# Substitutions in a minibinder against glutamyl-tRNA amidotransferase

The starting design was a helical minibinder of 77 residues, modelled against glutamyl-tRNA amidotransferase from candidate phyla bacteria, or possibly one domain of that protein.

Target sequence: MSLTQDIRKNMFEASKVGDTKCADILKMVLADIKNEEIVLGESLTDEQVLKVLRKQKKRVEDSIEGFTKMNREDLISKEKEQLKVLETYLPALMSEEDITKVIKKVIDESGASSMRDMGLVMGKSMKELGDMADGNTVRNIVQGLLS

Starting binder: GEEEKERMRATLLEEIDIALEFFRDMASKVPDDDPIAITARKIIATLKEMKRLYGEGILDNYEEGSYIVADMYTKIP

A model of the two together, with the target as the first chain:
Amino acid sequence: MSLTQDIRKNMFEASKVGDTKCADILKMVLADIKNEEIVLGESLTDEQVLKVLRKQKKRVEDSIEGFTKMNREDLISKEKEQLKVLETYLPALMSEEDITKVIKKVIDESGASSMRDMGLVMGKSMKELGDMADGNTVRNIVQGLLS
Amino acid sequence: GEEEKERMRATLLEEIDIALEFFRDMASKVPDDDPIAITARKIIATLKEMKRLYGEGILDNYEEGSYIVADMYTKIP
């Protein structure tokens, strides 16, 4: 069963049980998949579907940031539920707490002590974390720990 | 001193090699026309030129070089 078929099945199940937050985000993902298939002229592979999911995740994360600035807690809660749905299809990302533990270990093992070691710590951290951590998140934590 | 400067140069060249490995691996996981692969290849080209310039002593601000390498990890779409 393709990832598209899994998403469609889960969207229908969510609609059936009245889970509108789950159904709504999956409908948006399926609409984006359809638009990409029209542009491409063929069905998307699972890897291409993962890209659509990451794009939707980014959009939801941006909404959370905006609603935080507006103090709209009611809207943040809804977006966070949708984010959790998207994350069920994506490789697990590590929490900032767990990312920080890895970075501290790299700093200790490398003997890094200051911002001049930024590139060394960054490179070794990204090698260990791979796609489980966003590069901007890692850079911000490294910078904070070495400052 | 001169010993510290040589240490910083050696460290930067190591950082560049680590980054080259990372971005080559990233580019290998996607089709050649994917935006990720296109961006990674641009970064690889820049890293190769940095390796030459810092390795030959044409550039010697090794701290600045380290920041530039670190920043490259944040540029993938």
């Amino acid at each position: 069963m393709s990832l598209t078929q899994d998403i469609r099945k889960n969207m229908f199940e969510a609609s059936k049980v009245g889970d509108t937050k789950c159904a709504d985000i999956l409908k948006m993902v399926l609409a984006d998949i359809k638009n990409e298939e029209i542009v491409l002229g063929e069905s998307l592979t699972d890897e291409q579907v993962l890209k659509v999911l990451r794009k939707q995740k980014k959009r939801v994360e941006d909404s959370i940031e905006g609603f935080t600035k507006m103090n709209r807690e009611d809207l943040i809660s809804k977006e966070k539920e949708q984010l959790k749905v998207l994350e069920t299809y994506l490789p697990a990302l590590m929490s900032e707490e767990d990312i920080t533990k890895v970075i501290k270990k790299v700093i200790d093992e490398s003997g890094a002590s200051s911002m001049r070691d930024m590139g060394l710590v960054m490179g070794k951290s990204m090698k260990e974390l791979g796609d489980m951590a966003d590069g901007n998140t890692v850079r911000n934590i490294v910078q904070g720990l070495l400052s | 001193g001169e010993e510290e400067k040589e240490r910083m140069r050696a460290t930067l060249l190591e950082e560049i090699d680590i980054a080259l490995e990372f971005f080559r691996d990233m580019a290998s996981k996607v089709p050649d026309d994917d935006p990720i692969a296109i961006t990674a290849r641009k970064i690889i080209a820049t890293l190769k030129e940095m390796k030459r310039l810092y390795g030959e002593g044409i550039l010697d601000n090794y701290e600045e070089g380290s920041y530039i390498v670190a920043d490259m990890y944040t540029k993938i779409p």

The binder leaned on the target with its first and third helices. Along helix 1, its T11, E15, I18 and F22 followed a target helix from G119 to M126. From helix 3, S66 hydrogen-bonded to the target backbone, A70 and Y73 lay against target methionines, and T74 met the target's N136 and R139. Salt bridges joined binder E4, D34 and D71 to target R116, K51 and R139, respectively.

Every structure here was predicted, and every binding outcome was inferred from those models, not measured. Each trial was compared with the template, meaning the best design up to that point.

## Around the target's R139 and M126

In trial 1, T74H was predicted to diminish binding. The binder's threonine had rested against target N136 and R139, and the histidine variant could not be placed reliably. An imidazole ring may have needed more room than this spot offered.

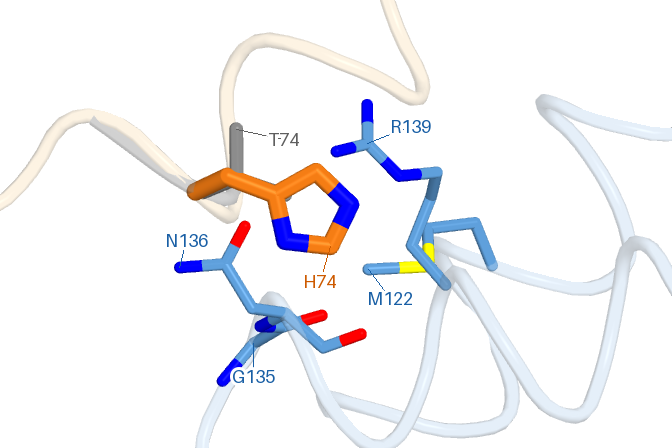
T74H laid onto the earlier pose, with the old side chain gray, the new one orange and target M122, G135, N136 and R139 blue. These views use one predicted model apiece and draw its polar contacts as dashes; the text counts only contacts that most of the models share.

With F22Y in trial 2, computed binding went up. Both rings lay against target M126, so the contacts did not explain the gain. Tyrosine keeps the aromatic face that suits a methionine while adding a hydroxyl that tolerates water. F22Y was carried forward in the template.

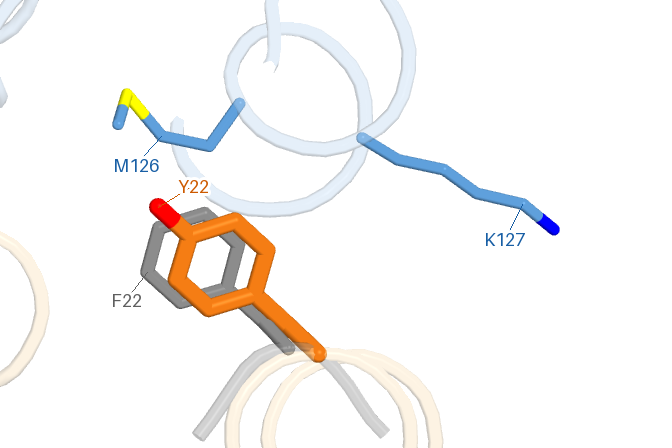
F22Y beside target M126 and K127.

Trial 3 combined I18D with T74V, and the modelled interface deteriorated sharply. Binder I18 had covered target G123 and K124, while T74 met G135, N136 and R139; the variant had no dependable pose. Aspartate put a charge in place of a hydrophobic contact, and valine removed a hydroxyl beside polar neighbours. Either or both could have been responsible.

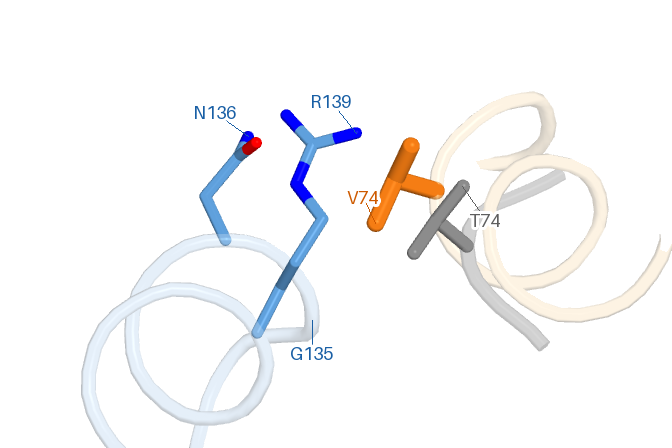
T74V with target G135, N136 and R139.

D71E, in trial 4, left computed binding about the same. The longer acid kept the salt bridge to target R139, although binder Y67 lost its contacts with target M115 and M118. The template retained aspartate.

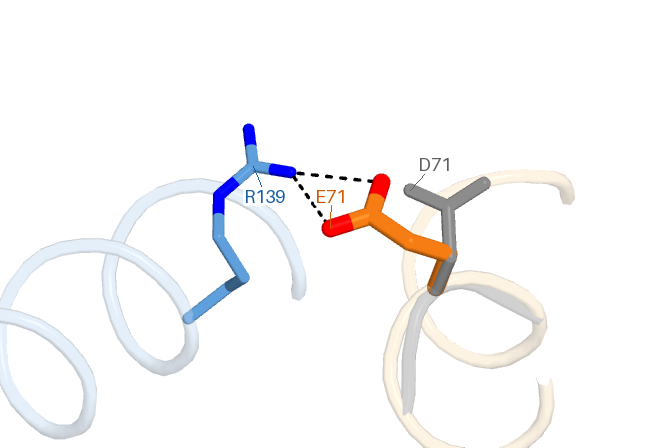
D71E and target R139, with the old binder laid onto the new pose.

In trial 5, D71M was predicted to destabilize the complex. Methionine still touched target R139 but could not pair with its charge, and binder Y67 lost contact with target M115. Since the glutamate variant had lost that contact too without a clear penalty, the missing salt bridge was the likelier cause.

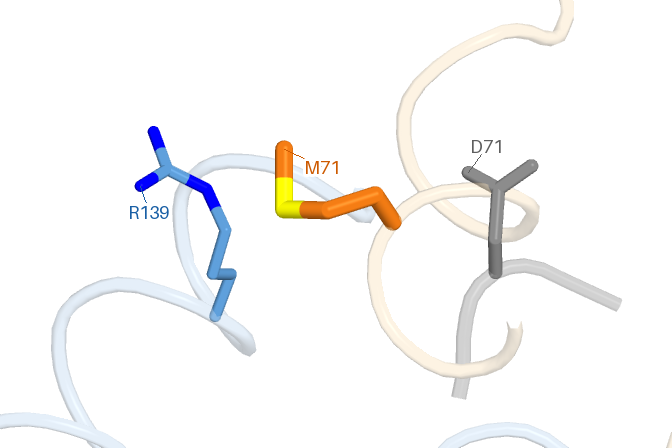
D71M next to target R139.

Trial 6 introduced T74D, and computed binding went down steeply. Threonine's fit against target G135, N136 and R139 gave way to an uncertain pose. An acid near an arginine can look attractive, but aspartate is costly to strip of water and is a poor helix former, either of which may have outweighed the attraction.

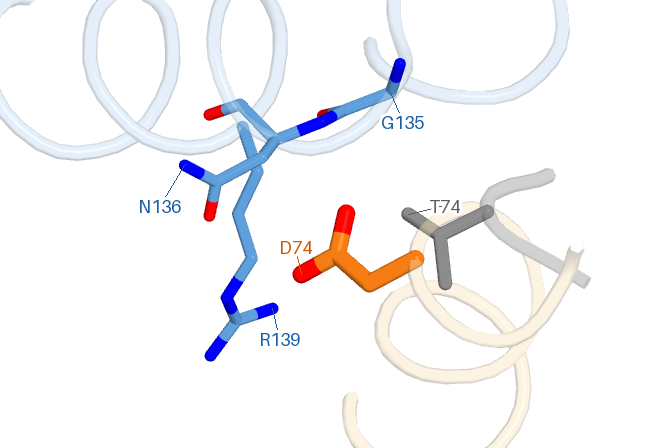
T74D among target G135, N136 and R139.

With E21W in trial 7, the modelled interface deteriorated. The binder's glutamate had formed a salt bridge with target K127. Tryptophan lay on target M126 instead, and the binder adopted a different pose, suggesting that the large ring found its hydrophobic contact at the expense of the overall fit.

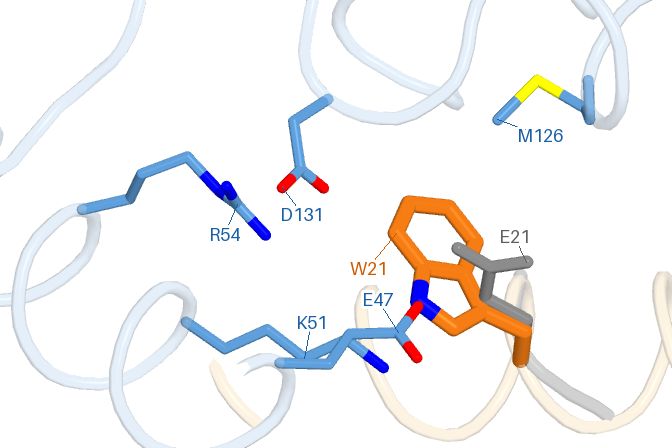
E21W with target E47, K51, R54, M126 and D131, the old binder laid onto the new pose.

Y22I, in trial 8, was predicted to diminish binding greatly. The tyrosine had leaned on target M126, and without it no trustworthy pose emerged. Both phenylalanine and tyrosine had supported that contact, so the position seemed to need a broad aromatic ring more than hydrophobicity alone.

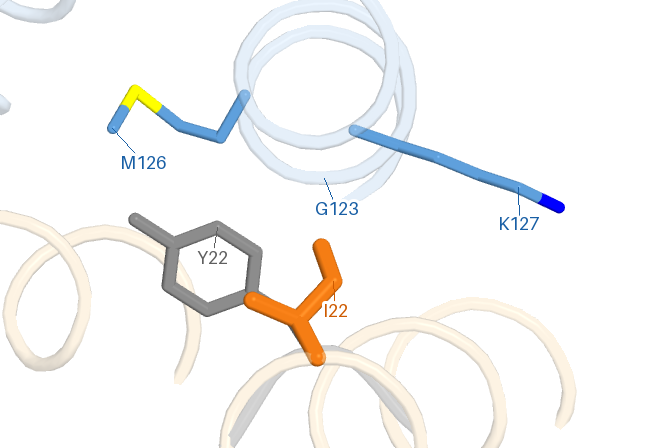
Y22I laid onto the earlier pose, near target G123, M126 and K127.

Trial 9 tested T74Y, which was predicted to destabilize the complex severely. Threonine had nestled against target G135, N136 and R139, whereas the tyrosine variant's placement was uncertain. Taken with the histidine and aspartate results, this suggested a site suited to a small, uncharged side chain.

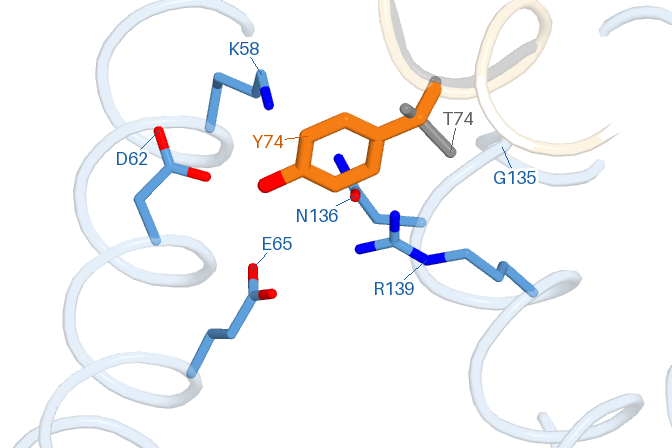
T74Y laid onto the earlier pose, with target K58, D62, E65, G135, N136 and R139.

## Helix 1 along the target's R116 to K127

In trial 10, E15A was predicted to boost binding greatly. Glutamate had lain against target G119 and L120 and hydrogen-bonded to the L120 backbone. Alanine kept the packing and gave up the bond, while binder M8 gained contact with target R116, and binder T11 and E14 with L120. A small, helix-favoring residue opposite a glycine probably let the helices settle together more snugly. E15A joined F22Y in the template.

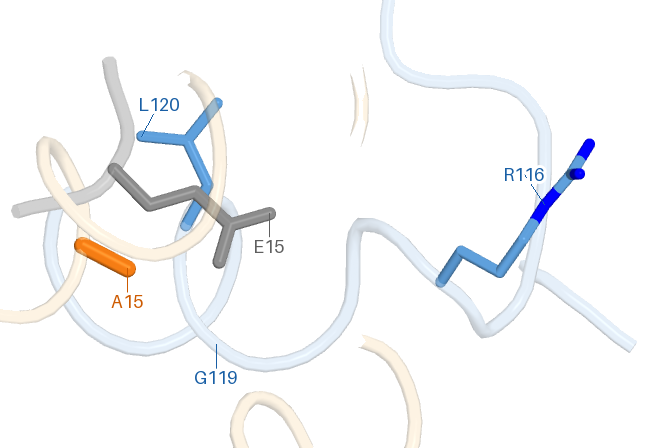
E15A facing target R116, G119 and L120.

With I18Q in trial 11, computed binding went down. Isoleucine had sat firmly on target G123 and K124, but glutamine only grazed these and L120. A flexible polar side chain was probably a poorer cover for the glycine and the hydrocarbon part of the lysine.

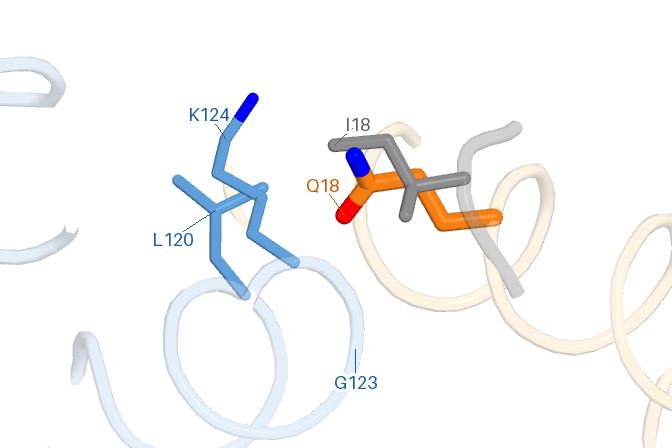
I18Q opposite target L120, G123 and K124.

E21D, in trial 12, made no appreciable difference to computed binding. The shorter acid lost the salt bridge to target K127 and found no lasting partner. That bridge therefore seemed dispensable, and its loss alone was unlikely to explain the earlier tryptophan result.

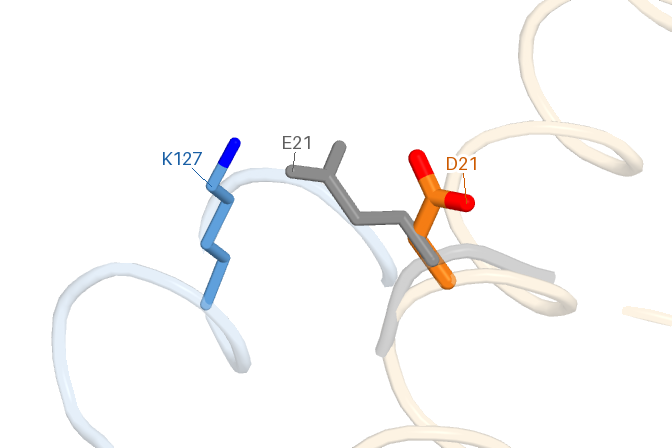
E21D and target K127.

Trial 13 tried A15T, and the modelled interface held steady. Threonine kept alanine's contacts with target G119 and L120 and restored a hydrogen bond to the L120 backbone. Glutamate had made such a bond too, so being compact and neutral appeared to matter more than bonding. Alanine stayed in the template.

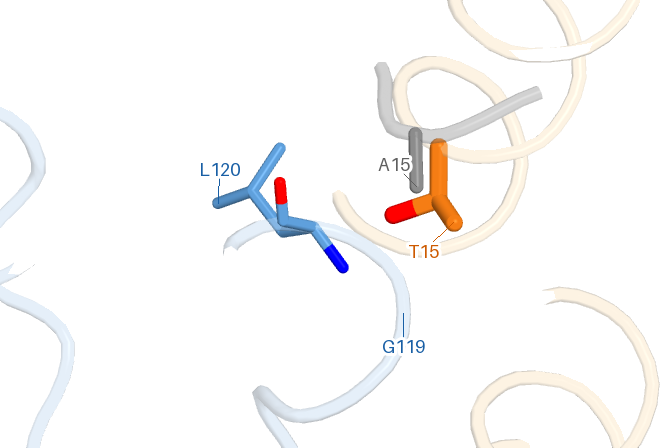
A15T beside target G119 and L120.

Trial 14 paired T11I with E21D, leaving computed binding essentially unchanged. Isoleucine rested on target L120 as threonine had, and aspartate again gave up the bridge to target K127. The extra hydrophobicity brought no evident benefit, and neither substitution was kept.

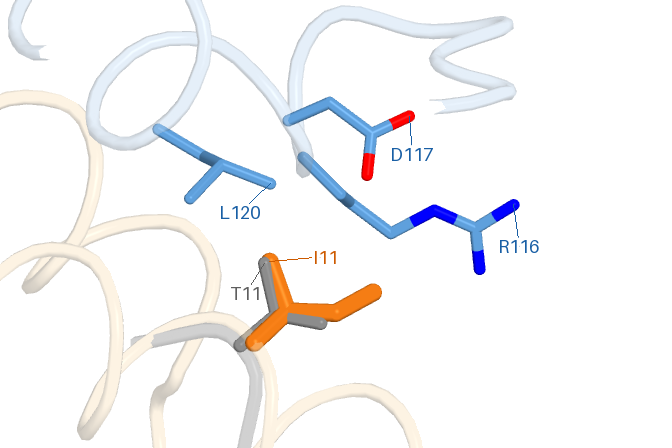
T11I with target R116, D117 and L120.

In trial 15, E4G was predicted neither to stabilize nor to destabilize the complex. Glycine abolished the salt bridge to target R116 and made no regular contact of its own. Charge pairs near a helix end often contribute little because water competes for both partners, which may have applied here. The template kept E4.

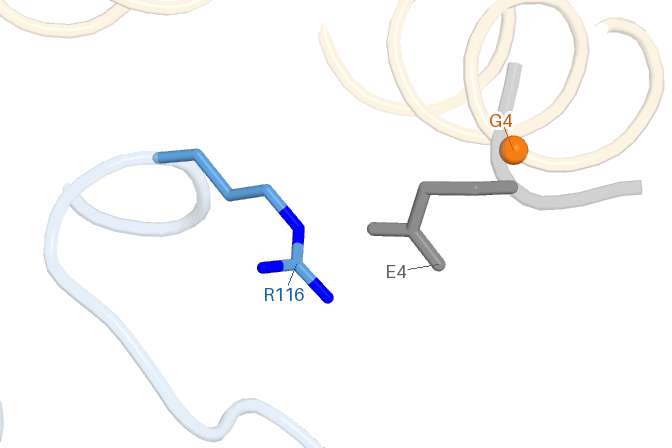
E4G and target R116.

With I18Y in trial 16, the modelled interface deteriorated. Tyrosine reached target L120 and K127 in addition to isoleucine's partners, G123 and K124. Touching more residues need not mean fitting better, and the ring may have been too bulky opposite a glycine. Together with glutamine, it pointed to a preference for a medium-sized hydrophobic side chain.

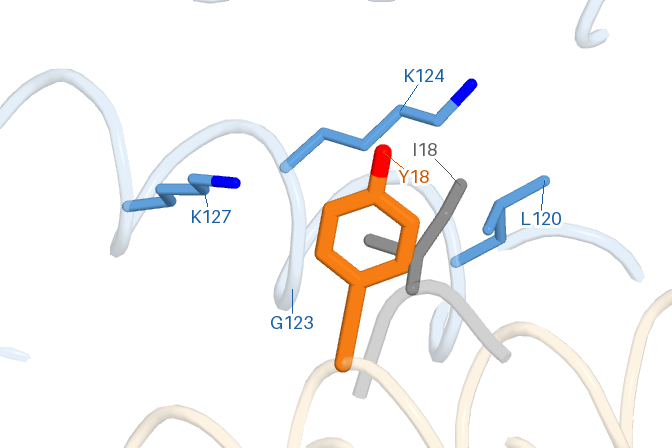
I18Y against target L120, G123, K124 and K127.

## The rim of the interface and the target's M115

K29N, in trial 17, left computed binding about level. The binder's lysine had no persistent target contact, and asparagine only brushed target K51, so little seemed to be at stake. The substitution was not retained.

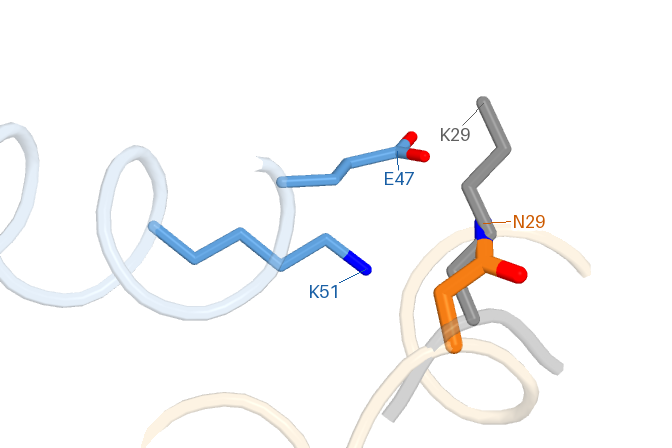
K29N near target E47 and K51.

Trial 18 combined M26K with Y67I, and the modelled interface improved. Binder M26 had lacked a stable partner, whereas lysine formed a salt bridge with target D131. Binder Y67 had touched target M115 and M118, and isoleucine kept only M115. Nearby, binder E63 gained contact with M115, while binder S66 gained packing against target R116 and a backbone-to-backbone hydrogen bond with G119. The new charge pair, a closer seating of helix 3, or both could have helped, but neither substitution was tested alone. Both entered the template.

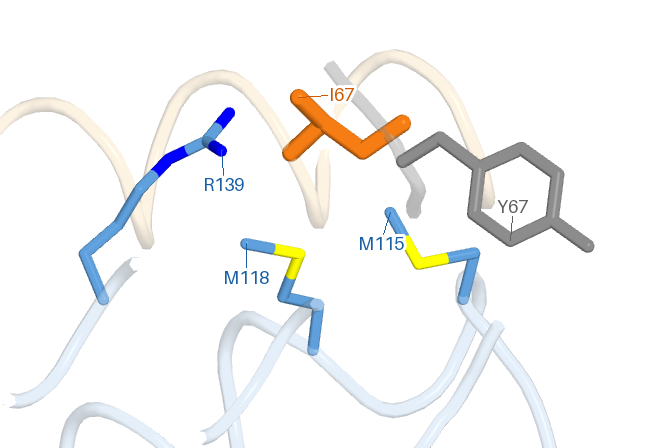
Y67I with target M115, M118 and R139.

In trial 19, P31I had no clear effect on computed binding. The proline, in a binder loop, had skimmed target E42, and isoleucine made no consistent contact. The position appeared peripheral, and the template stayed as it was.

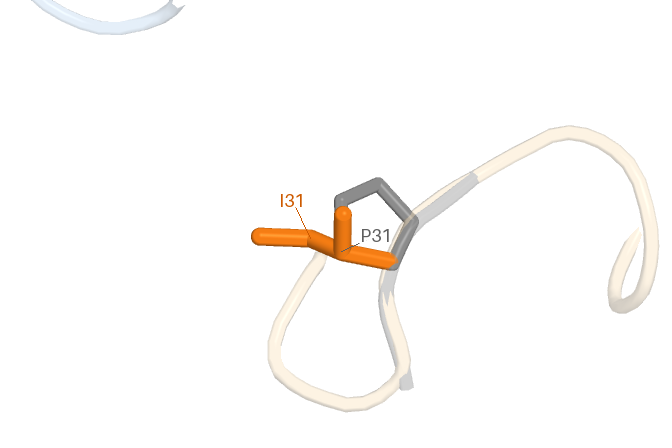
P31I with the old binder laid onto the new pose and no target residue close enough to draw.

## The interface as a whole

The best design was the template from trial 18, carrying E15A, F22Y, M26K and Y67I. Its computed binding was far above that of the starting design.

Final binder: GEEEKERMRATLLEAIDIALEYFRDKASKVPDDDPIAITARKIIATLKEMKRLYGEGILDNYEEGSIIVADMYTKIP

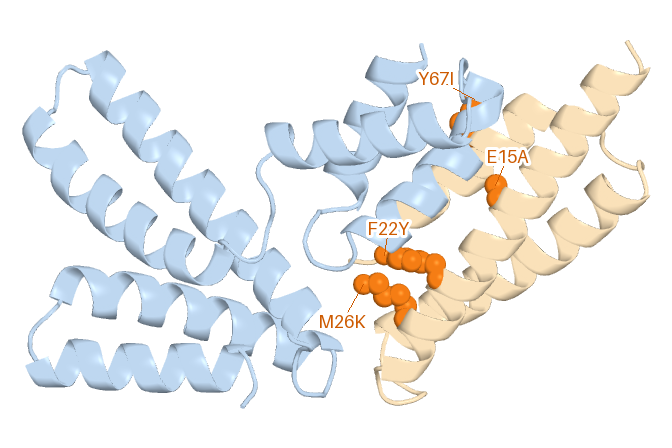
The final complex, with the target pale blue, the binder pale orange and side chains that differ from the start as orange spheres.

The predictions favored a binder that lay close against the target helix bearing G119, L120, G123 and M126. On binder helix 1, that meant a small neutral residue at 15 (alanine or threonine), a medium hydrophobic one such as isoleucine at 18, and an aromatic ring at 22, preferably tyrosine. On helix 3, they favored an acid at 71 to pair with target R139, and threonine at 74. Lysine at 26 and isoleucine at 67 were favored as a pair. Binder S66, A70 and Y73 also held the target's backbone and methionines in the model, although no alternatives were tried.

The changes to avoid, by these predictions, were glutamate at binder position 15, a polar or bulky residue at 18, tryptophan at 21, loss of the ring at 22, loss of the charge at 71, and a ring or an acid at 74. Binder positions 4, 11, 29 and 31 tolerated the substitutions tried but offered no predicted gain.